Designing a nanobody against a bacterial damage-inducible protein

A tyrosine on a strand near the N terminus is the landmark of this site on the target, a bacterial damage-inducible protein. Beside it lie helices that mix hydrophobic side chains with lysines and an arginine. The binder is a 120-residue nanobody. All structures and outcomes here are computed, and none comes from an experiment.

Target sequence: MLIPSYTKQFAKDLKKMLKRGKSDEKIKRVIRKLINKERLEARYKNHRLLGNYKNRRECHIEPDWLLIYKIMENEIIFERTGTHSDLFE

Starting design: QVQLVESGGGMVQPGGSLRLSCAASGFKNKKKDVSWVRRAPGKGPEWVSSITKGDKLTLYADSVKGRFTISRDNAKNTLYLQMNSLKPEDTALYYCAKVRDDYSPRKDDWGQGTQVTVSS

Predicted structure:
């Protein structure tokens, strides 16, 4: 189990996605799996990020709904969520 | 220094309620993400709930959603977990935890825990 933390920007990002009608249950299910160190299924496309997100990981809650996070020793930091356009443009 | 002190545990019958407290000292609770974690007998730690800095977001494990409510009183620098409709599987040592927010390698941001026992 990893101890979670959540950036201020993540909270803003999530509120924006929920306001757009996205399901909070979908993202919470992924968050719970990550906190518990459960293996993510292939459909979540979990991978490392480079560049400005060095040492971060990305997974897809939906094809165009991303979760950006960083894992440290016993901690996980949820940094951003949103569409590709929200996060990379 | 930094301390988290849990209280409010006890024995309760199934269907009962308890309210756990986590008193924080050495930091401002409202400026940190804080979580409730539990450890059942013979099991590893299980995340229960989080409240984010500034009270912007609350999250719950599926096993407690709809029954437990996390909150905090920033004037008292105290985190709460209201537990309703308790089940035997909620029996565990409950403690609050936070992630370090600096680069210092410290590993003691856990409370000592409060025991909750749900049995007939």
């Amino acid at each position: 189990m990893l101890i979670p933390s959540y950036t201020k920007q993540f909270a803003k990002d999530l509120k924006k996605m929920l306001k757009r009608g996205k399901s909070d249950e979908k993202i919470k299910r992924v968050i719970r799996k990550l906190i518990n160190k459960e293996r993510l299924e292939a459909r979540y496309k979990n991978h490392r990020l480079l560049g400005n997100y060095k040492n971060r990981r990305e997974c897809h809650i939906e094809p165009d709904w991303l979760l950006i996070y960083k894992i440290m020793e016993n901690e996980i930091i949820f940094e951003r969520t949103g569409t590709h356009s929200d996060l990379f443009e | 220094q930094v301390q988290l002190v849990e209280s409010g545990g006890g024995m309760v019958q199934p269907g009962g309620s308890l309210r756990l407290s986590c008193a924080a000292s050495g930091f401002k609770n409202k400026k940190k993400d804080v979580s409730w974690v539990r450890r059942a007998p013979g099991k590893g730690p299980e995340w229960v709930s989080s409240i984010t800095k500034g009270d912007k977001l609350t999250l719950y494990a599926d096993s407690v959603k709809g029954r437990f409510t996390i909150s905090r009183d920033n004037a008292k620098n105290t985190l709460y977990l209201q537990m309703n409709s308790l089940k035997p599987e909620d029996t565990a040592l409950y403690y609050c935890a936070k992630v370090r927010d600096d680069y210092s390698p410290r590993k003691d941001d856990w409370g000592q825990g409060t025991q909750v026992t749900v049995s007939s």

Residues are numbered sequentially along each chain, and mutations always refer to the binder. At the start, target Tyr6 meets Asp33 of the binder's first complementarity-determining loop, CDR1, and Ser50, Thr52, Lys53 and Leu59 of CDR2. The framework covers the target's N terminus, and Val99 of CDR3 reaches target Ile3, Ser5 and Glu75.

Does L59K/R100H raise predicted binding over the starting design?

Result: It doesn't; it lowers it sharply. Leu59 in CDR2 rests against target Tyr6 and Lys28, while Arg100 in CDR3 only grazes target Glu75. The variant cannot be placed reliably on the target. A lysine beside target Lys28 may trade packing for repulsion, but either mutation could be responsible. The starting design stays.

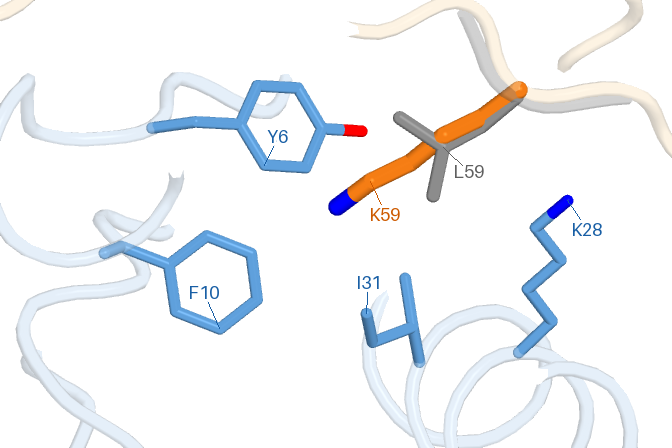
L59K is laid onto the earlier pose, with the old side chain gray, the new one orange, and target Tyr6, Phe10, Lys28 and Ile31 blue. Dashes in these pictures mark polar contacts in a single prediction; a bond that most other predictions lack is treated as absent in the text.

Does D33G/L57F improve recognition of the target?

Result: No, predicted recognition is about the same. Gly33 gives up the aspartate's contacts with target Ser5 and Tyr6, while Phe57 in CDR2 keeps the leucine's contact with target Leu14 and adds Lys28 and Ile31. The binder also shifts. Gains and losses may cancel, and neither mutation is kept.

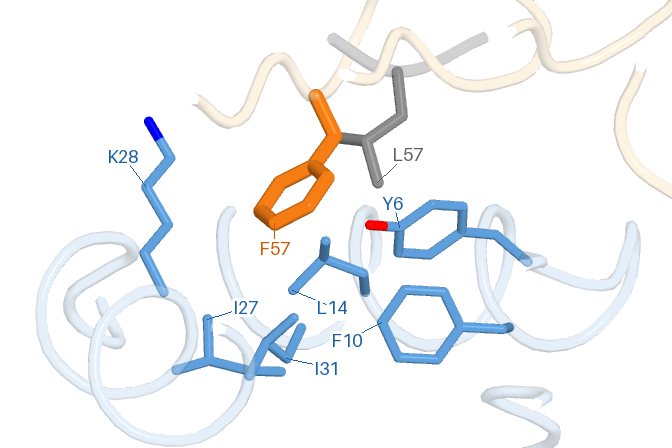
L57F is shown with target residues including Leu14, Lys28 and Ile31.

Would one expect D33S to bind less well than the starting design?

Result: No, better binding is expected, and this becomes the best design so far. Ser33 still lies against target Tyr6, but lacks the aspartate's hydrogen bond to that residue's backbone and its contact with target Ser5. The binder resettles, moving framework Val37 and Pro45 from target Met1 to Ile3. A small neutral side chain is plausibly easier to bury beside the ring than a charged one.

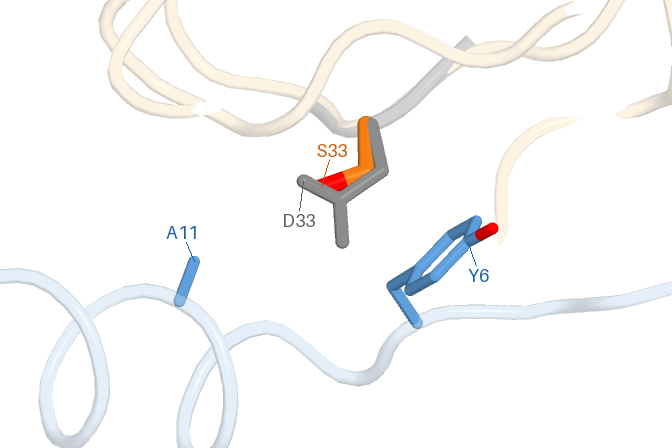
D33S is shown with target Tyr6 and Ala11, the old binder laid onto the new pose.

If we add D102E, do we lose affinity?

Result: No, predicted affinity holds. Asp102 in CDR3 only brushes target Thr7, and the longer glutamate finds no lasting partner. Keeping the same charge at the edge of the interface seems to matter little, and the mutation is left behind.

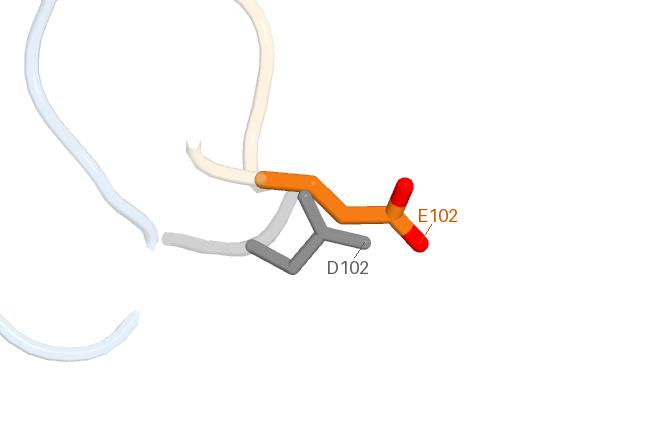
D102E is shown with no target residue near enough to draw.

How does R100N change binding to the target?

Result: It severely erodes predicted binding. In the best design so far, Arg100 lies against target Ser5 and forms a salt bridge with target Glu75. Asparagine, shorter and uncharged, maintains neither interaction, which probably explains the loss. Arg100 stays.

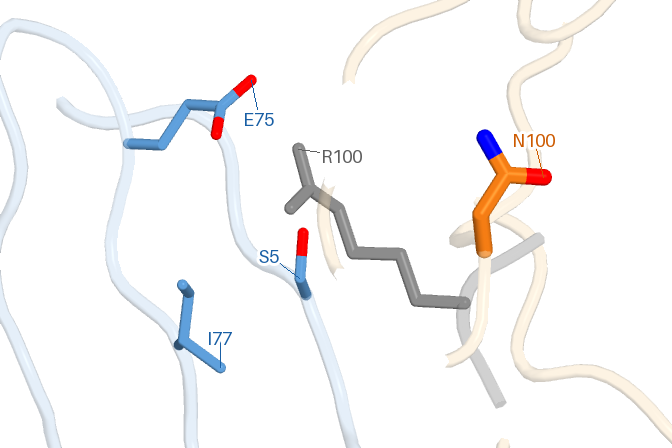
R100N is shown with target Ser5, Glu75 and Ile77.

Is the L59W/Y103F variant a stronger binder than the best design so far, or a weaker one?

Result: It is predicted to be far weaker and is dropped. Leu59 fits against target Lys28 and Ile31, and Tyr103 in CDR3 against target Glu79. With both replaced, no dependable binding arrangement emerges. Tryptophan may be too bulky for its place on the helix, though the missing tyrosine hydroxyl could also matter.

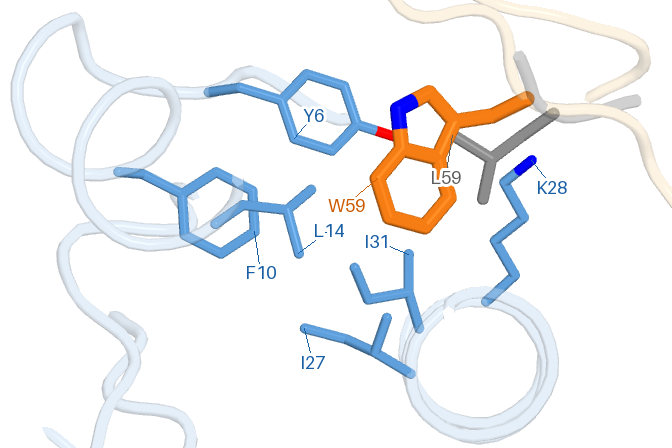
L59W is shown with target residues including Tyr6, Lys28 and Ile31.

Does S33Y/S35E raise binding?

Result: It doesn't; modelled binding falls steeply. Ser33 touches target Tyr6, and Ser35, also in CDR1, sits just within reach of target Pro4 and Tyr6. The variant has no trustworthy pose, perhaps because a ring and a charge crowd a tight space. Both serines stay.

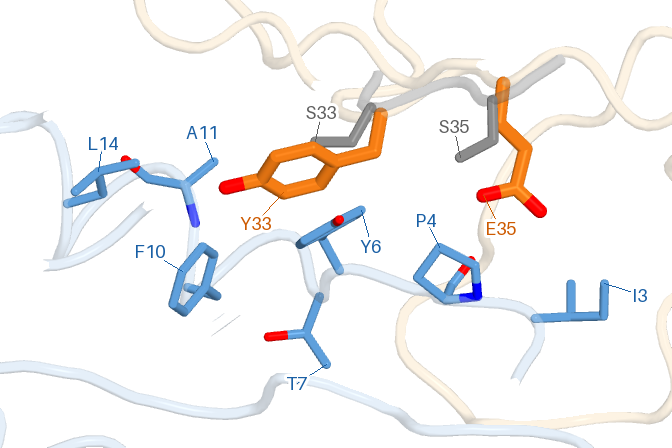
S33Y/S35E is shown with target residues including Pro4, Tyr6 and Ala11.

Does S33Y/R100Y give better recognition of the target?

Result: No, computed recognition is much worse, and the pair is discarded. The mutations replace both the serine beside target Tyr6 and the arginine paired with target Glu75, leaving the binder's placement uncertain. Given R100N, losing the arginine could be enough, so this variant says little about Tyr33 alone.

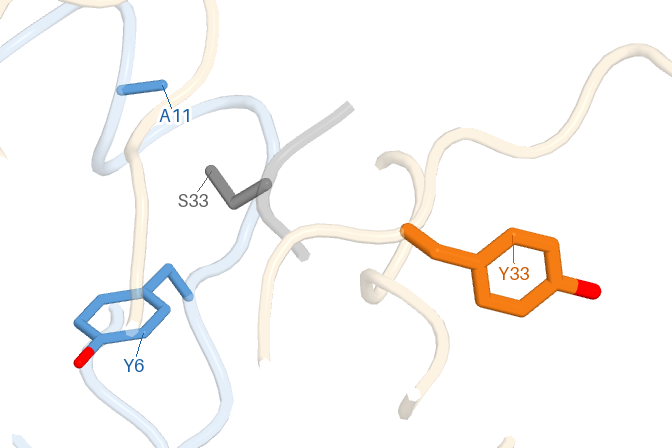
S33Y is laid onto the earlier pose, with target Tyr6 and Ala11.

Would one anticipate weaker binding from S33I/S35L than from the best design so far?

Result: Yes, much weaker binding is predicted. Branched hydrophobic residues replace the serines near target Pro4 and Tyr6, and the complex no longer takes a reliable shape. Since neither new residue is charged, size is a plausible problem shared with S33Y/S35E. Neither is carried forward.

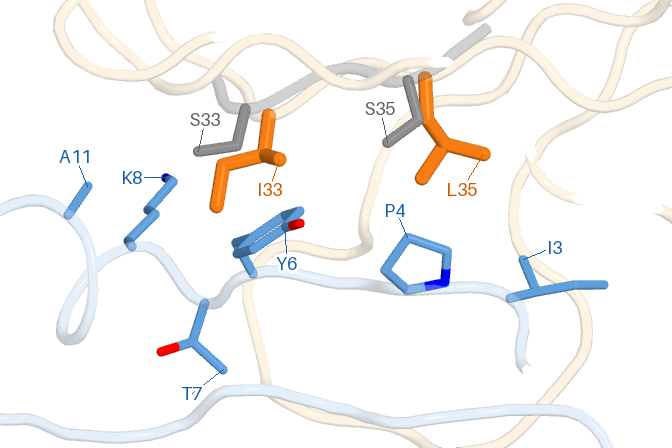
S33I/S35L is shown with target residues including Ile3, Pro4 and Tyr6.

If we make L57Y/R106Y, is affinity lost?

Result: Yes, predicted affinity falls a long way, and the variant is set aside. Leu57 sits against target Leu14, Asp24 and Lys28, while Arg106 in CDR3 hardly reaches target Glu75. The new contacts cannot be read with confidence. The earlier variant containing Phe57 holds its ground, so a ring at that position is not a sufficient explanation.

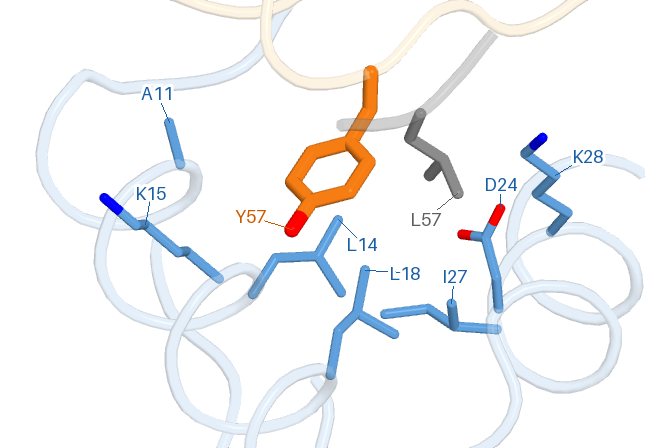
L57Y is shown with target residues including Leu14, Asp24 and Lys28.

What does K56I/Y103Q do to binding?

Result: It boosts predicted binding, and both mutations join D33S in the best design so far. In CDR2, Lys56 lies against target Lys15, whereas Ile56 touches target Leu14 as well. This plausibly adds hydrophobic packing while removing a positive charge from beside another. In CDR3, Gln103 loses the tyrosine's contact with target Glu79 and skims Ile77, and binder Pro105 now meets target Glu75. The two mutations' shares cannot be separated.

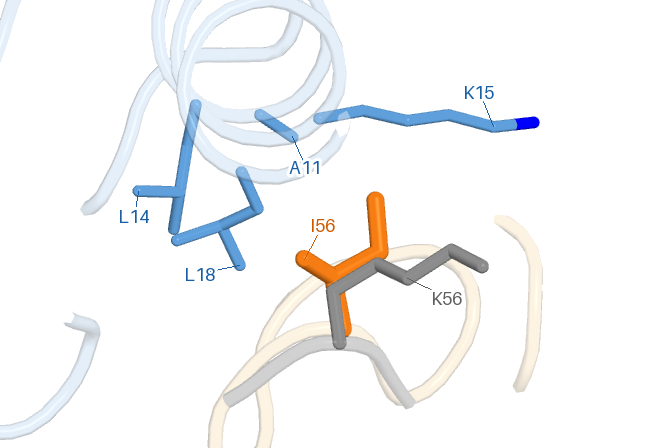
K56I is shown with target Ala11, Leu14, Lys15 and Leu18.

Which better describes the K32Y variant, stronger or weaker than the best design so far?

Result: Neither; it is predicted to bind about equally. Lys32 in CDR1 has no consistent partner, and tyrosine reaches target Lys8. Meanwhile, binder Leu57 loses touch with target Asp24 and binder Pro105 with target Glu75, possibly offsetting the gain. The mutation is not kept.

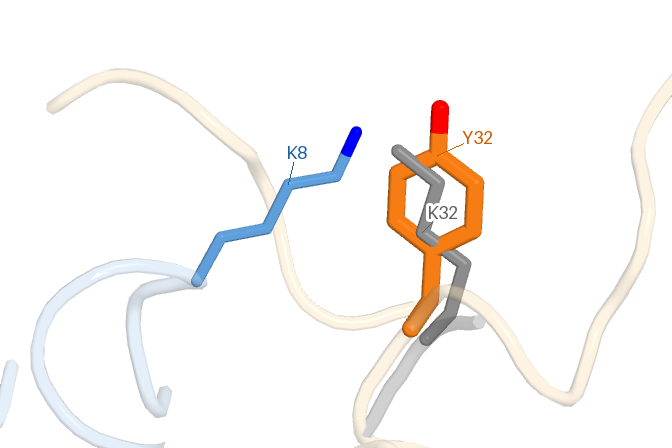
K32Y is shown with target Lys8.

Does S33Y/T58Y increase binding?

Result: It doesn't; predicted binding drops, and both mutations are rejected. Tyr33 loses the serine's contact with target Tyr6, and binder Lys53, Leu57 and Val99 lose contacts with target Ala11, Asp24 and Ser5, respectively. In CDR2, Tyr58 keeps the threonine's backbone hydrogen bond to target Lys28. That makes position 33 the likelier cause, without proving it.

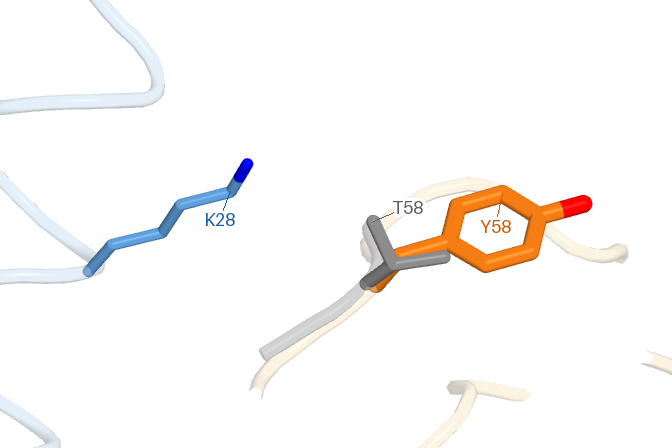
T58Y is shown with target Lys28.

Does T52L/R106L confer improved recognition of the target?

Result: Yes, modelled recognition improves, making this the best design so far. Thr52 in CDR2 touches target Tyr6, while Leu52 spans both Tyr6 and Phe10, a natural setting for a nonpolar side chain. Binder Ile56 gains target Ala11, although binder Leu59 parts from target Tyr6. Leu106 brushes target Glu75, where the arginine has no stable contact. Packing against the two rings may explain the gain, but neither mutation is tested alone.

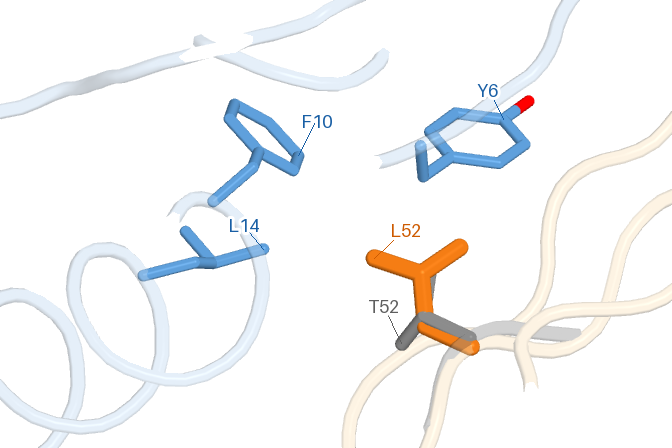
T52L is shown with target Tyr6, Phe10 and Leu14.

Should S104P/P105L bind less well than the best design so far?

Result: No, comparable binding is expected. Neither original CDR3 residue holds on to the target. Pro104 now meets target Met72, and Leu105 lies against target Glu75 and hydrogen bonds to it through its own backbone. These added contacts do not explain the flat outcome, and the pair is not adopted.

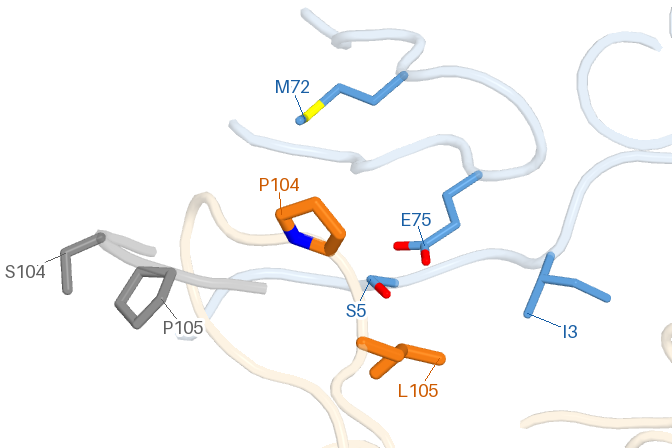
S104P/P105L is shown with target Ile3, Ser5, Met72 and Glu75, the old binder laid onto the new pose.

Does making K32Y/V99I cost affinity?

Result: No, computed affinity is about unchanged. Tyr32 turns a like-charge encounter with target Lys8 into packing, and Ile99 adds target Ser5 to the valine's contact with Tyr6. However, the backbone hydrogen bond from binder Thr58 to target Lys28 disappears, which may balance these gains. Neither mutation is retained.

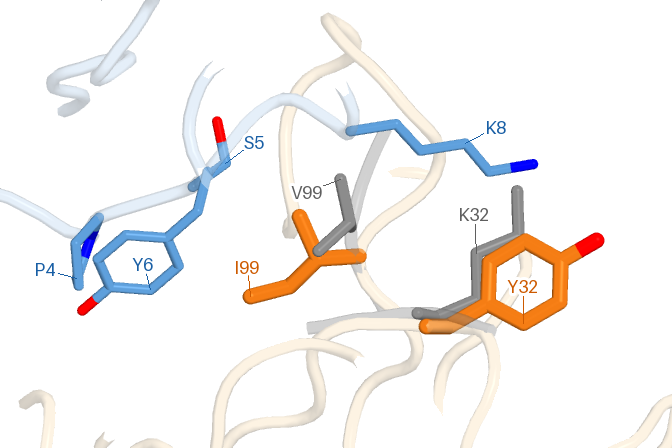
K32Y/V99I is shown with target Pro4, Ser5, Tyr6 and Lys8.

How does T58I/P105L affect binding?

Result: It leaves predicted binding much as it is. Ile58 preserves the hydrogen bond to target Lys28, which uses the binder's backbone and so needs no threonine hydroxyl. Position 105 has no persistent target contact here as either proline or leucine. The pair is not carried forward.

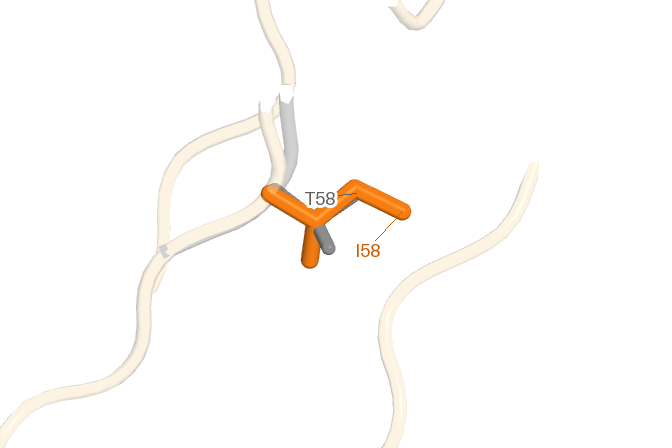
T58I is shown with no target residue close enough to draw.

The best design overall carries D33S/T52L/K56I/Y103Q/R106L. It is predicted to bind far better than the starting design, with a confidently modelled interface.

Final design: QVQLVESGGGMVQPGGSLRLSCAASGFKNKKKSVSWVRRAPGKGPEWVSSILKGDILTLYADSVKGRFTISRDNAKNTLYLQMNSLKPEDTALYYCAKVRDDQSPLKDDWGQGTQVTVSS

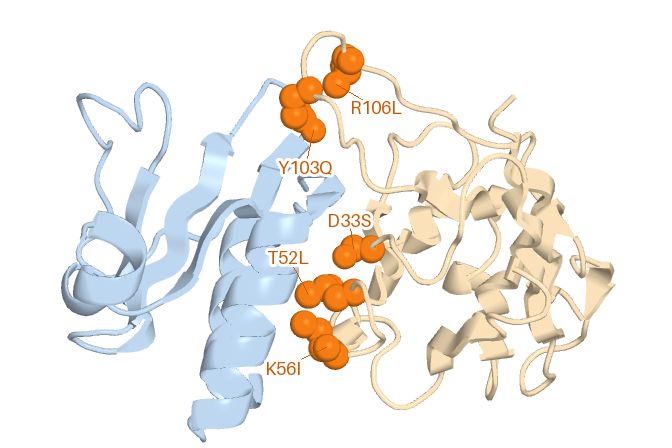
The final complex is shown with the target pale blue, the binder pale orange and the side chains that differ from the start as orange spheres.

The predictions favor a binder that fits closely around target Tyr6, with a small neutral serine at position 33, a hydrogen bond from Ser50 and nonpolar packing from Leu52 and Val99. Along the target's helices they favor aliphatic side chains: Ile56 and Leu57 at target Leu14, and Leu59 at target Lys28 and Ile31. The support for Leu52 and Ile56 comes from paired mutations. The framework completes the interface, with Val37, Pro45 and Trp110 on target Ile3, Trp47 on target Pro4, Arg32 and Ile35, and Asp62 in a salt bridge with target Arg32.

The predictions also favor keeping binder Arg100, whose replacement alone is very costly, although its salt bridge is not among the final design's steady contacts. They disfavor bulky residues at binder positions 33 and 35, lysine or tryptophan at 59, and the L57Y/R106Y combination, all on the evidence of double mutations. Extra contacts from binder positions 32, 104 and 105 bring no clear predicted gain, so the priority is a snug, largely uncharged surface over target Tyr6, Phe10 and Leu14.